A Minibinder Against an OmpA Family Protein, One Trial at a Time

The target is an OmpA family protein from bacteria, and the binder is a 64-residue minibinder.

Target sequence: MSNLIEGPKTNESSNVFFDVGSSNINKKFKDILDDFFPRYIDILFTKYNNEIEEIRIEGHTSSEWNKNDDSLQAYFKNMSLSQERSKSVLEYCMLLNTMKPYREFLISKATANGLSYSHRIIENGKENFSKSRRVEFKIKTTAEAHINDILKAGGFDEA

Starting binder sequence: MSKYVIAREYEEDGEVVFQIVIVDGDFELTLNITYKNKETARKIEKDLAEEAVELLGSDTEIIE

Structure prediction before any mutation:
């Protein structure tokens, strides 16, 4: 249901990714994921599958918390919220019918990560609470040693 | 005018990151590519930027 450690709530302060105070993905983000995620994974799988170490889905929060919570309580409540949100996104995406051919790839490469407010967004010296509440996708590529092995094996051009 | 793609490079925790931000009004979705192989990361960035433009509409401007 709602989470007390998420930032202030008003009719105008809705989260652009999730229903307010929740890990339920809102309609606009679902619509984007339906179109985007298949394109994203198709590129990574078809062109780069041997060059991807990890596909991280990262949940982030603002630093706001209930005034009755101390900073450590607020930090871990935000950790839980960000973990729930990243899991919801990965789960939603992996359950898309279009992702069935890529499920083994996703199981081996994709992770859902909650980072609390550690990477909150600061603009003009002030935290932007609504932009801090977000999901990011991060790709980690493999090491260069793979390229050298290819060159030794058959004279392929180095990329 | 309210839809665009940002493609930029920055440093995070001592690592260079290629970043694509898909912007649609108030919505922003960030894709980060970190690398042990810079050439691979640049190729992925190029491909993802092109797909981001396709997602938003082929007229979409890429801002660096």
């Amino acid at each position: 249901m709602s989470n007390l450690i998420e930032g202030p709530k008003t009719n105008e302060s809705s989260n652009v990714f999730f229903d307010v105070g929740s890990s339920n993905i809102n309609k606009k983000f679902k619509d984007i994921l339906d179109d985007f995620f298949p394109r994203y994974i198709d590129i990574l799988f078809t062109k780069y599958n041997n060059e991807i170490e990890e596909i991280r889905i990262e949940g982030h929060t603002s630093s706001e918390w209930n005034k009755n919570d101390d900073s450590l309580q607020a930090y871990f409540k935000n950790m839980s919220l960000s973990q729930e949100r990243s899991k919801s996104v990965l789960e939603y995406c992996m359950l898309l019918n279009t992702m069935k051919p890529y499920r083994e790839f996703l199981i081996s490469k994709a992770t859902a990560n909650g980072l609390s407010y550690s990477h909150r967004i600061i603009e003009n010296g002030k935290e932007n609470f609504s932009k801090s509440r977000r999901v990011e996708f991060k790709i980690k590529t493999t090491a260069e040693a793979h390229i050298n092995d290819i060159l030794k094996a058959g004279g392929f051009d180095e990329a | 005018m309210s839809k665009y793609v940002i493609a930029r490079e920055y440093e995070e925790d001592g690592e260079v990151v290629f970043q694509i931000v898909i912007v649609d009004g108030d919505f922003e979705l960030t894709l980060n590519i970190t690398y042990k192989n810079k050439e691979t990361a640049r190729k992925i960035e190029k491909d993802l930027a092109e797909e981001a433009v396709e997602l938003l509409g082929s007229d979409t401007e890429i801002i660096e």

Every structure and every outcome below is computed, not measured, so real binding in an experiment could turn out differently.

Trial 1 starts on the binder's first helix. Lys43 packs on the target's Tyr48 and hydrogen-bonds to it through its backbone, while Leu48 packs on the target's Tyr40. What happens with Lys43Gln + Leu48Arg?

Result: the pair is predicted to diminish binding, so the starting design remains the best design so far. The model settles on no reliable placement for either new side chain. One plausible reason is that Arg48 puts a charge where a nonpolar side chain had met an aromatic ring, but the two mutations are not separated.

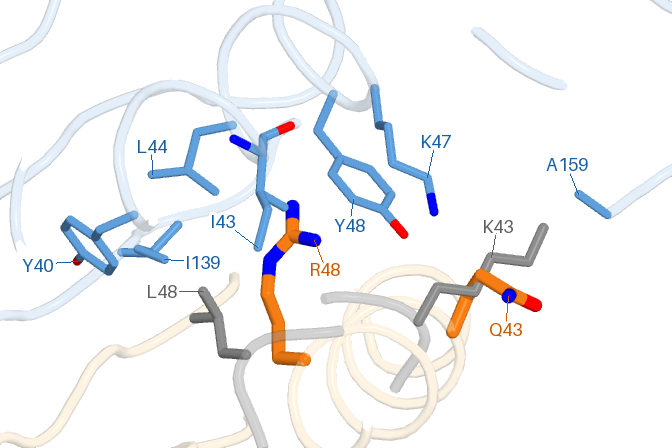
Binder mutations Leu48Arg and Lys43Gln, laid onto the earlier design's pose, with old side chains gray, new ones orange and target residues including Tyr40, Ile43 and Tyr48 blue. Dashes in these pictures mark polar contacts in a single prediction; the discussion ignores those that don't recur across predictions.

Trial 2 moves to the third strand, where the binder's Leu29 packs on three target rings: Phe29, Phe36 and Phe137. What does Leu29Val + Lys43Gln do, given that Lys43 still has its contacts with Tyr48?

Result: the predicted effect is negative, and the best design so far is unchanged. Neither new residue gets a dependable position. Valine is smaller than leucine and may fill the space beside those rings less well, though Lys43Gln could share the blame.

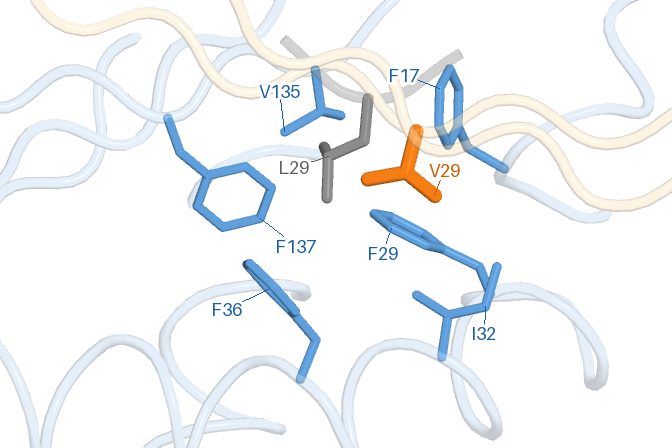
Binder mutation Leu29Val near the target's Phe29, Phe36 and Phe137.

Trial 3 asks about Glu28Arg + Thr40Leu. The binder's Glu28, on strand 3, makes only slight contact with the target's Phe17 and Lys131. Thr40, on the helix, packs on the target's Glu51 and hydrogen-bonds to it. Is it worth giving up that hydrogen bond, and a negative charge near a lysine?

Result: the pair is predicted to boost binding, and both mutations are carried forward. Leu40 now packs on Tyr48 as well as Glu51, and the binder's Leu48 gains contact with Ile43. Arg28 lies along Lys131 despite the like charges. The added nonpolar contact at position 40 is the likelier source of the gain, but that is an inference from a joint change.

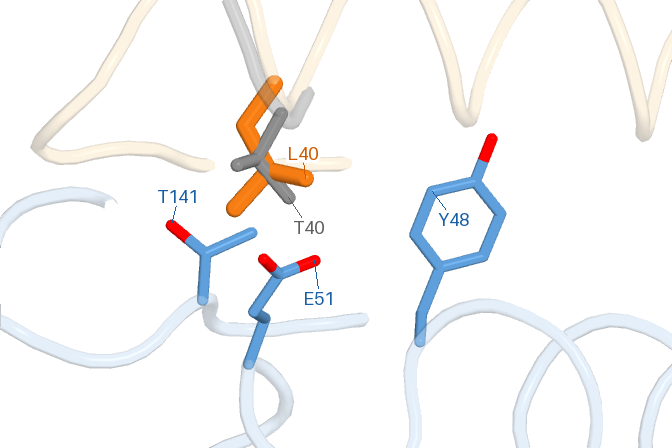
Binder mutation Thr40Leu near the target's Tyr48, Glu51 and Thr141.

Trial 4 tests a single mutation, Leu55Val, near the end of the helix. Leu55 packs on the target's Asp35 and Phe36. Can a shorter nonpolar side chain do the same job?

Result: binding is predicted to diminish, and leucine stays. The model finds no firm placement for Val55. Since nothing else changes, the loss belongs to this mutation, probably because valine reaches less of the surface around Phe36.

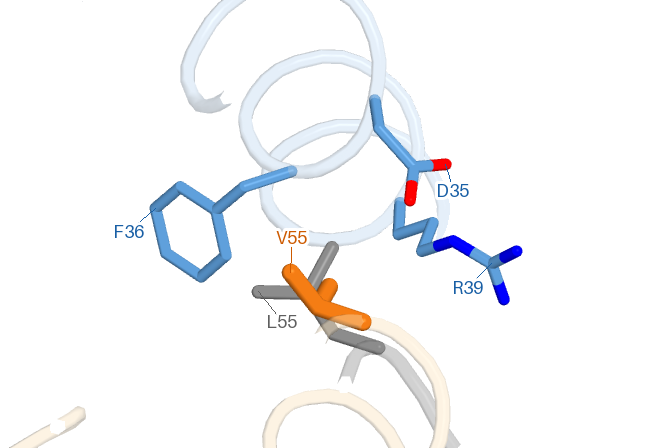
Binder mutation Leu55Val near the target's Asp35, Phe36 and Arg39.

Trial 5 combines Asp24Tyr + Thr34Glu. The binder's Asp24, on strand 2, has a light contact with the target's Lys28. Thr34, on strand 3, packs on Lys138, pairs backbone to backbone with Ile139 and Thr141, and hydrogen-bonds through its side chain to the backbone of Ile139. How do the two replacements fare together?

Result: the predicted effect is close to neutral, so neither mutation is kept. Glu34 keeps the backbone pairing and forms a salt bridge with Lys140, but Tyr24 finds no steady partner, and the binder's Asp47 loses its packing on Ile43. A gain at one position may be offset by a cost at another.

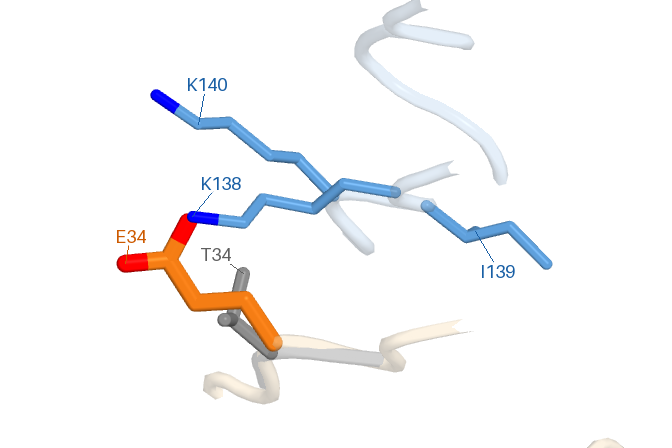
Binder mutation Thr34Glu near the target's Lys138, Ile139 and Lys140.

Trial 6 returns to Leu55, still packed on Asp35 and Phe36. What if it becomes acidic, as Leu55Asp?

Result: this single mutation is predicted to diminish binding greatly, and it is dropped. No trustworthy position emerges for Asp55. A negative charge is a poor match for Phe36 and would be expected to repel nearby Asp35.

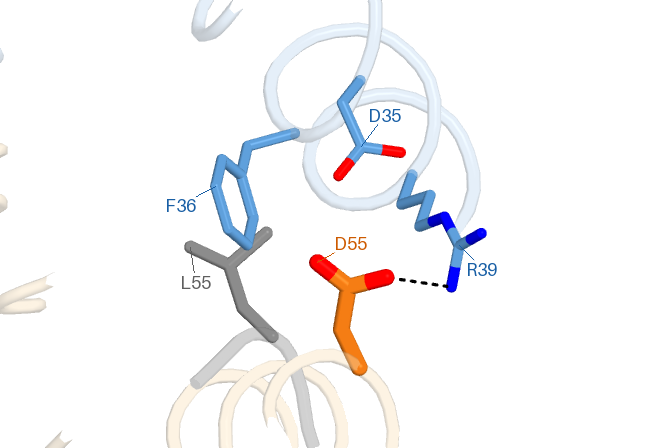
Binder mutation Leu55Asp near the target's Asp35, Phe36 and Arg39.

Trial 7 pairs Glu51Pro + Leu55Met. On the helix, the binder's Glu51 forms a salt bridge with the target's Arg39 and packs on Ile43; Leu55 has its usual contacts with Asp35 and Phe36. What follows from changing both?

Result: the predicted effect is negative, and the best design so far stands. The model is unsure where both new residues sit. Proline cannot carry the charge that pairs with Arg39, and it tends to disturb helices, so it is the likelier culprit, though this trial cannot prove it.

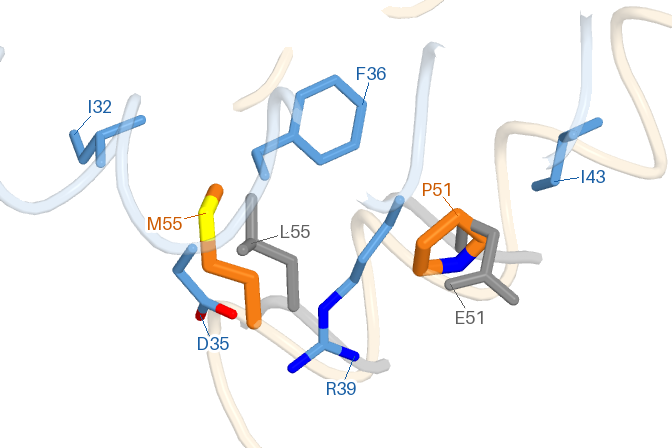
Binder mutations Leu55Met and Glu51Pro near the target's Asp35, Phe36, Arg39 and Ile43.

Trial 8 asks about Thr30Ile + Glu51Gln. The binder's Thr30, on strand 3, packs on the target's Glu136 and pairs backbone to backbone with Phe137. Glu51 still holds Arg39 and Ile43. Does a greasier strand residue make up for a neutral one on the helix?

Result: it does not appear to; the pair is predicted to diminish binding and is not kept. Neither replacement is placed with confidence. Glutamine resembles glutamate in size but has no charge, so losing the salt bridge to Arg39 is a reasonable suspect.

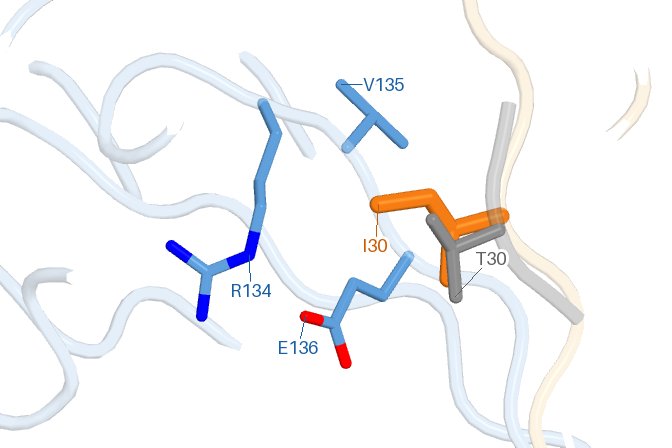
Binder mutation Thr30Ile near the target's Arg134, Val135 and Glu136.

Trial 9 is Lys43Gln + Leu55Lys. Lys43's backbone hydrogen-bonds to the target's Tyr48, and Leu55 packs on Asp35 and Phe36. Might a positive charge at position 55 profit from Asp35?

Result: the predicted effect is strongly negative, and the best design so far does not change. Again the model commits to no pose for the new side chains. Any attraction to Asp35 seems not to repay the loss of a nonpolar side chain against Phe36, with the caution that Lys43Gln came along.

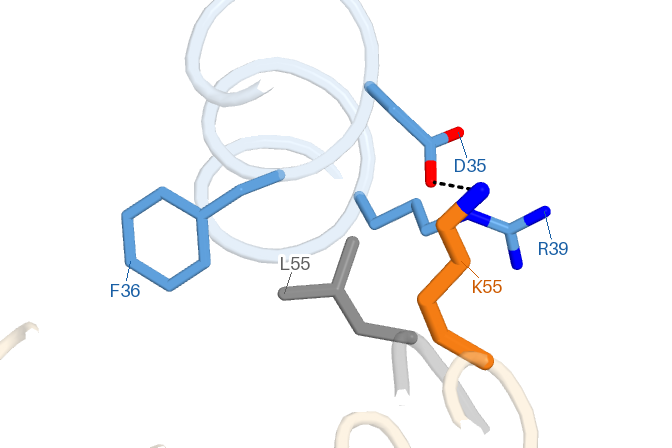
Binder mutation Leu55Lys near the target's Asp35, Phe36 and Arg39.

Trial 10 looks at Leu48Val alone. Leu48 now packs on the target's Tyr40 and Ile43. What does trimming it do?

Result: the mutation is predicted to boost binding, and Val48 is carried forward. Yet it touches only Tyr40. Elsewhere Leu55 gains Ile32, while Arg28 loses Lys131 and Leu29 loses Phe36 and Phe137. These contacts do not explain the improvement.

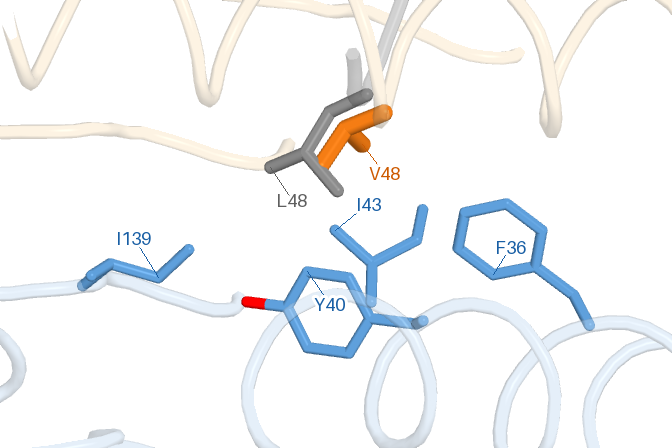
Binder mutation Leu48Val near the target's Phe36, Tyr40 and Ile43.

Trial 11 takes Thr34Glu by itself. In the current model the binder's Thr34 packs on the target's Lys138 and pairs through its backbone with Ile139. How does glutamate do without Asp24Tyr beside it?

Result: the predicted effect is positive, and Glu34 joins the best design so far. It packs on Lys138 and Lys140, forms a salt bridge with Lys140, and pairs through its backbone with Ile139 and Thr141. Glu51 gains a backbone hydrogen bond to Arg39, while Leu55 loses Ile32. A negative charge between two lysines is the natural explanation.

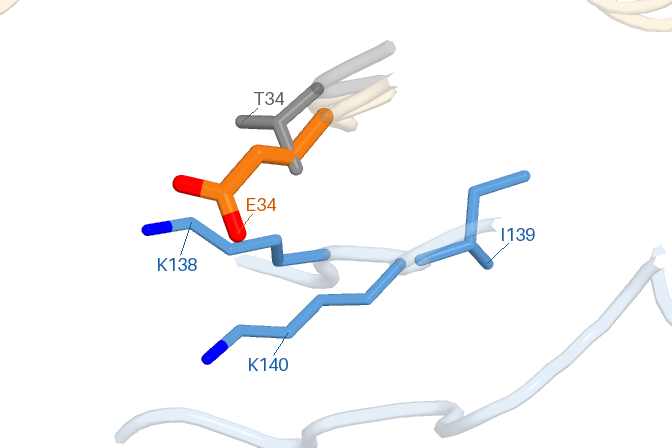
Binder mutation Thr34Glu, made alone, near the target's Lys138, Ile139 and Lys140.

Trial 12 joins Leu29Phe + Asp47Thr. The binder's Leu29 packs on the target's Phe29 and Phe137. Asp47, on the helix, packs on Ile43, forms a salt bridge with Lys47 and hydrogen-bonds to Tyr48. Can a larger ring and an uncharged side chain take over?

Result: binding is predicted to fall sharply, and both are left out. Neither newcomer has a clear position. Threonine cannot supply the charge that meets Lys47, and phenylalanine may be too bulky at position 29; the trial does not tell these apart.

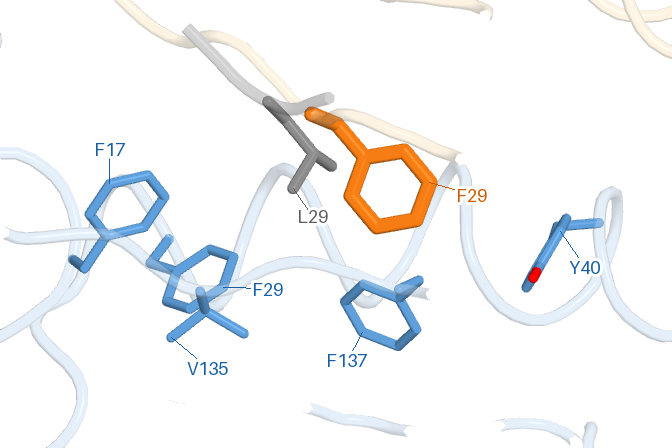
Binder mutation Leu29Phe near the target's Phe29, Val135 and Phe137.

Trial 13 asks about Glu34Arg + Glu51Ile. Glu34 has its salt bridge with the target's Lys140, and Glu51 has one with Arg39 while packing on Phe36 and Ile43. What if both negative charges go?

Result: the pair is predicted to diminish binding by a wide margin, so both glutamates stay. The model gives no reliable arrangement for the replacements. Arg34 would face lysines with a like charge, and Ile51 cannot pair with Arg39; either could contribute.

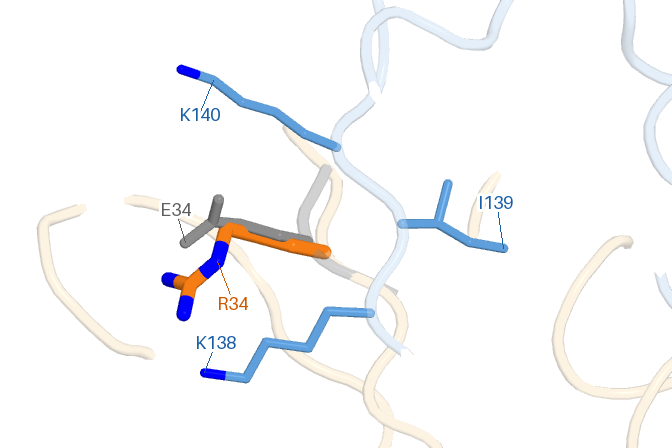
Binder mutation Glu34Arg near the target's Lys138, Ile139 and Lys140.

Trial 14 tries Asn37Ala + Leu55Met. The binder's Asn37, in a loop, hydrogen-bonds to the target's His146, and Leu55 packs on Asp35 and Phe36. Does a longer, flexible side chain at 55 help here?

Result: the predicted effect is heavily negative, and neither mutation is kept. Oddly, Met55 touches more than leucine did, reaching Ile32 and Arg39 too, and Ala37 still packs on His146. The lost hydrogen bonds, Asn37's to His146 and Glu51's backbone bond to Arg39, may matter, but the contacts hardly account for so large a drop.

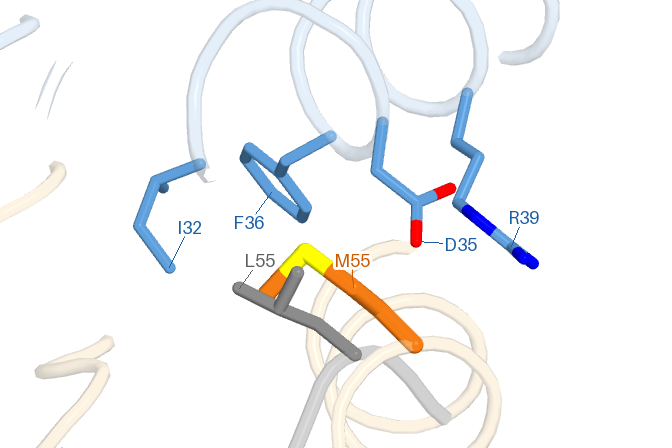
Binder mutation Leu55Met near the target's Ile32, Asp35, Phe36 and Arg39.

Trial 15 is Thr30Pro + Lys43Arg. The binder's Thr30 packs on the target's Glu136 and pairs with Phe137 through its backbone; Lys43 packs on Tyr48 and hydrogen-bonds to it through its backbone. What do proline in a strand and a swap of one positive residue for another bring?

Result: together they are predicted to boost binding, and both are carried forward. Pro30 and Arg43 keep the same listed contacts as their predecessors, and Glu51 loses its backbone hydrogen bond to Arg39. The contacts therefore leave the gain unexplained, and it cannot be assigned to either mutation.

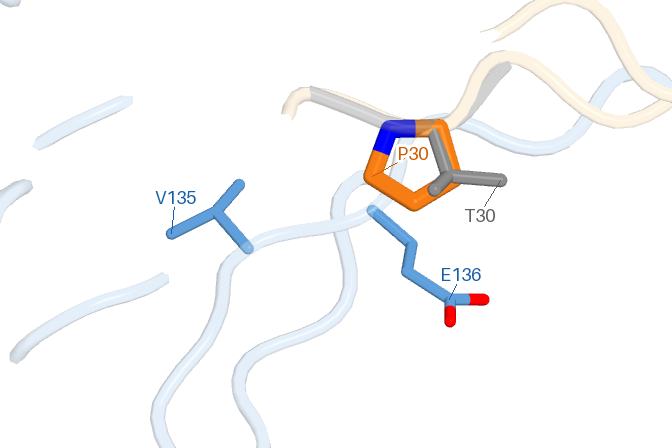
Binder mutation Thr30Pro near the target's Val135 and Glu136.

Trial 16 revisits position 55 with Leu55Phe. Leucine packs on the target's Asp35 and Phe36. Does an aromatic ring improve on it?

Result: the predicted effect is essentially nil, so leucine is retained. Phe55 also reaches Ile32 and Arg39, and Leu29 gains Phe137, but Asp47 loses Ile43. The extra contacts may simply be balanced by losses elsewhere.

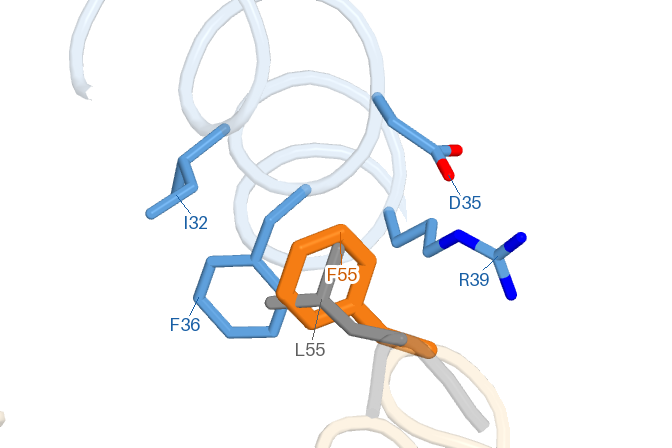
Binder mutation Leu55Phe near the target's Ile32, Asp35, Phe36 and Arg39.

The overall best is therefore the design from trial 15, which carries Glu28Arg, Thr30Pro, Thr34Glu, Thr40Leu, Lys43Arg and Leu48Val. It is predicted to bind far better than the starting design, with a confidently modelled interface.

Final binder sequence: MSKYVIAREYEEDGEVVFQIVIVDGDFRLPLNIEYKNKELARRIEKDVAEEAVELLGSDTEIIE

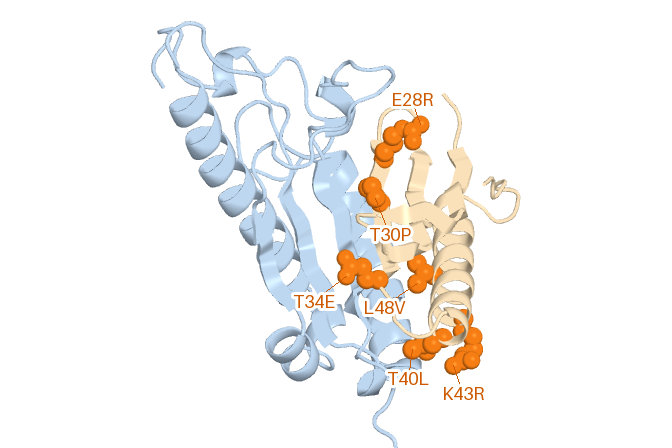
The whole final complex, with the target pale blue, the binder pale orange, and the side chains that differ from the start shown as orange spheres.

What does this target want from a binder? The predictions favor a strand that pairs with the target's edge at Phe137, Ile139 and Thr141, and a helix that lies along Arg39 to Glu51. Position 55 needs a sizeable nonpolar side chain against Phe36: leucine serves, phenylalanine matches it, valine falls short and aspartate is much worse. Lysine and methionine also did poorly there, but only in company with other mutations. Position 34 favors glutamate, facing Lys138 and Lys140; arginine there was part of a steep loss. Negative charge also seems worth keeping at 51, opposite Arg39, and at 47, opposite Lys47, since every replacement tried there sat in a losing pair.

Position 48 favors valine over leucine, for reasons the contacts do not show. Leucine at 40, covering Tyr48, arrived in a winning pair with Arg28, so its own share is unproven. Position 43 looks better with a positive residue than with glutamine, and position 29 with leucine than with valine or phenylalanine, though again only joint trials speak to either. Proline is accepted at 30, where isoleucine was in a losing pair. The main things to avoid are charges against Phe36, positive charge beside the lysines, and trading away a salt bridge for a neutral side chain.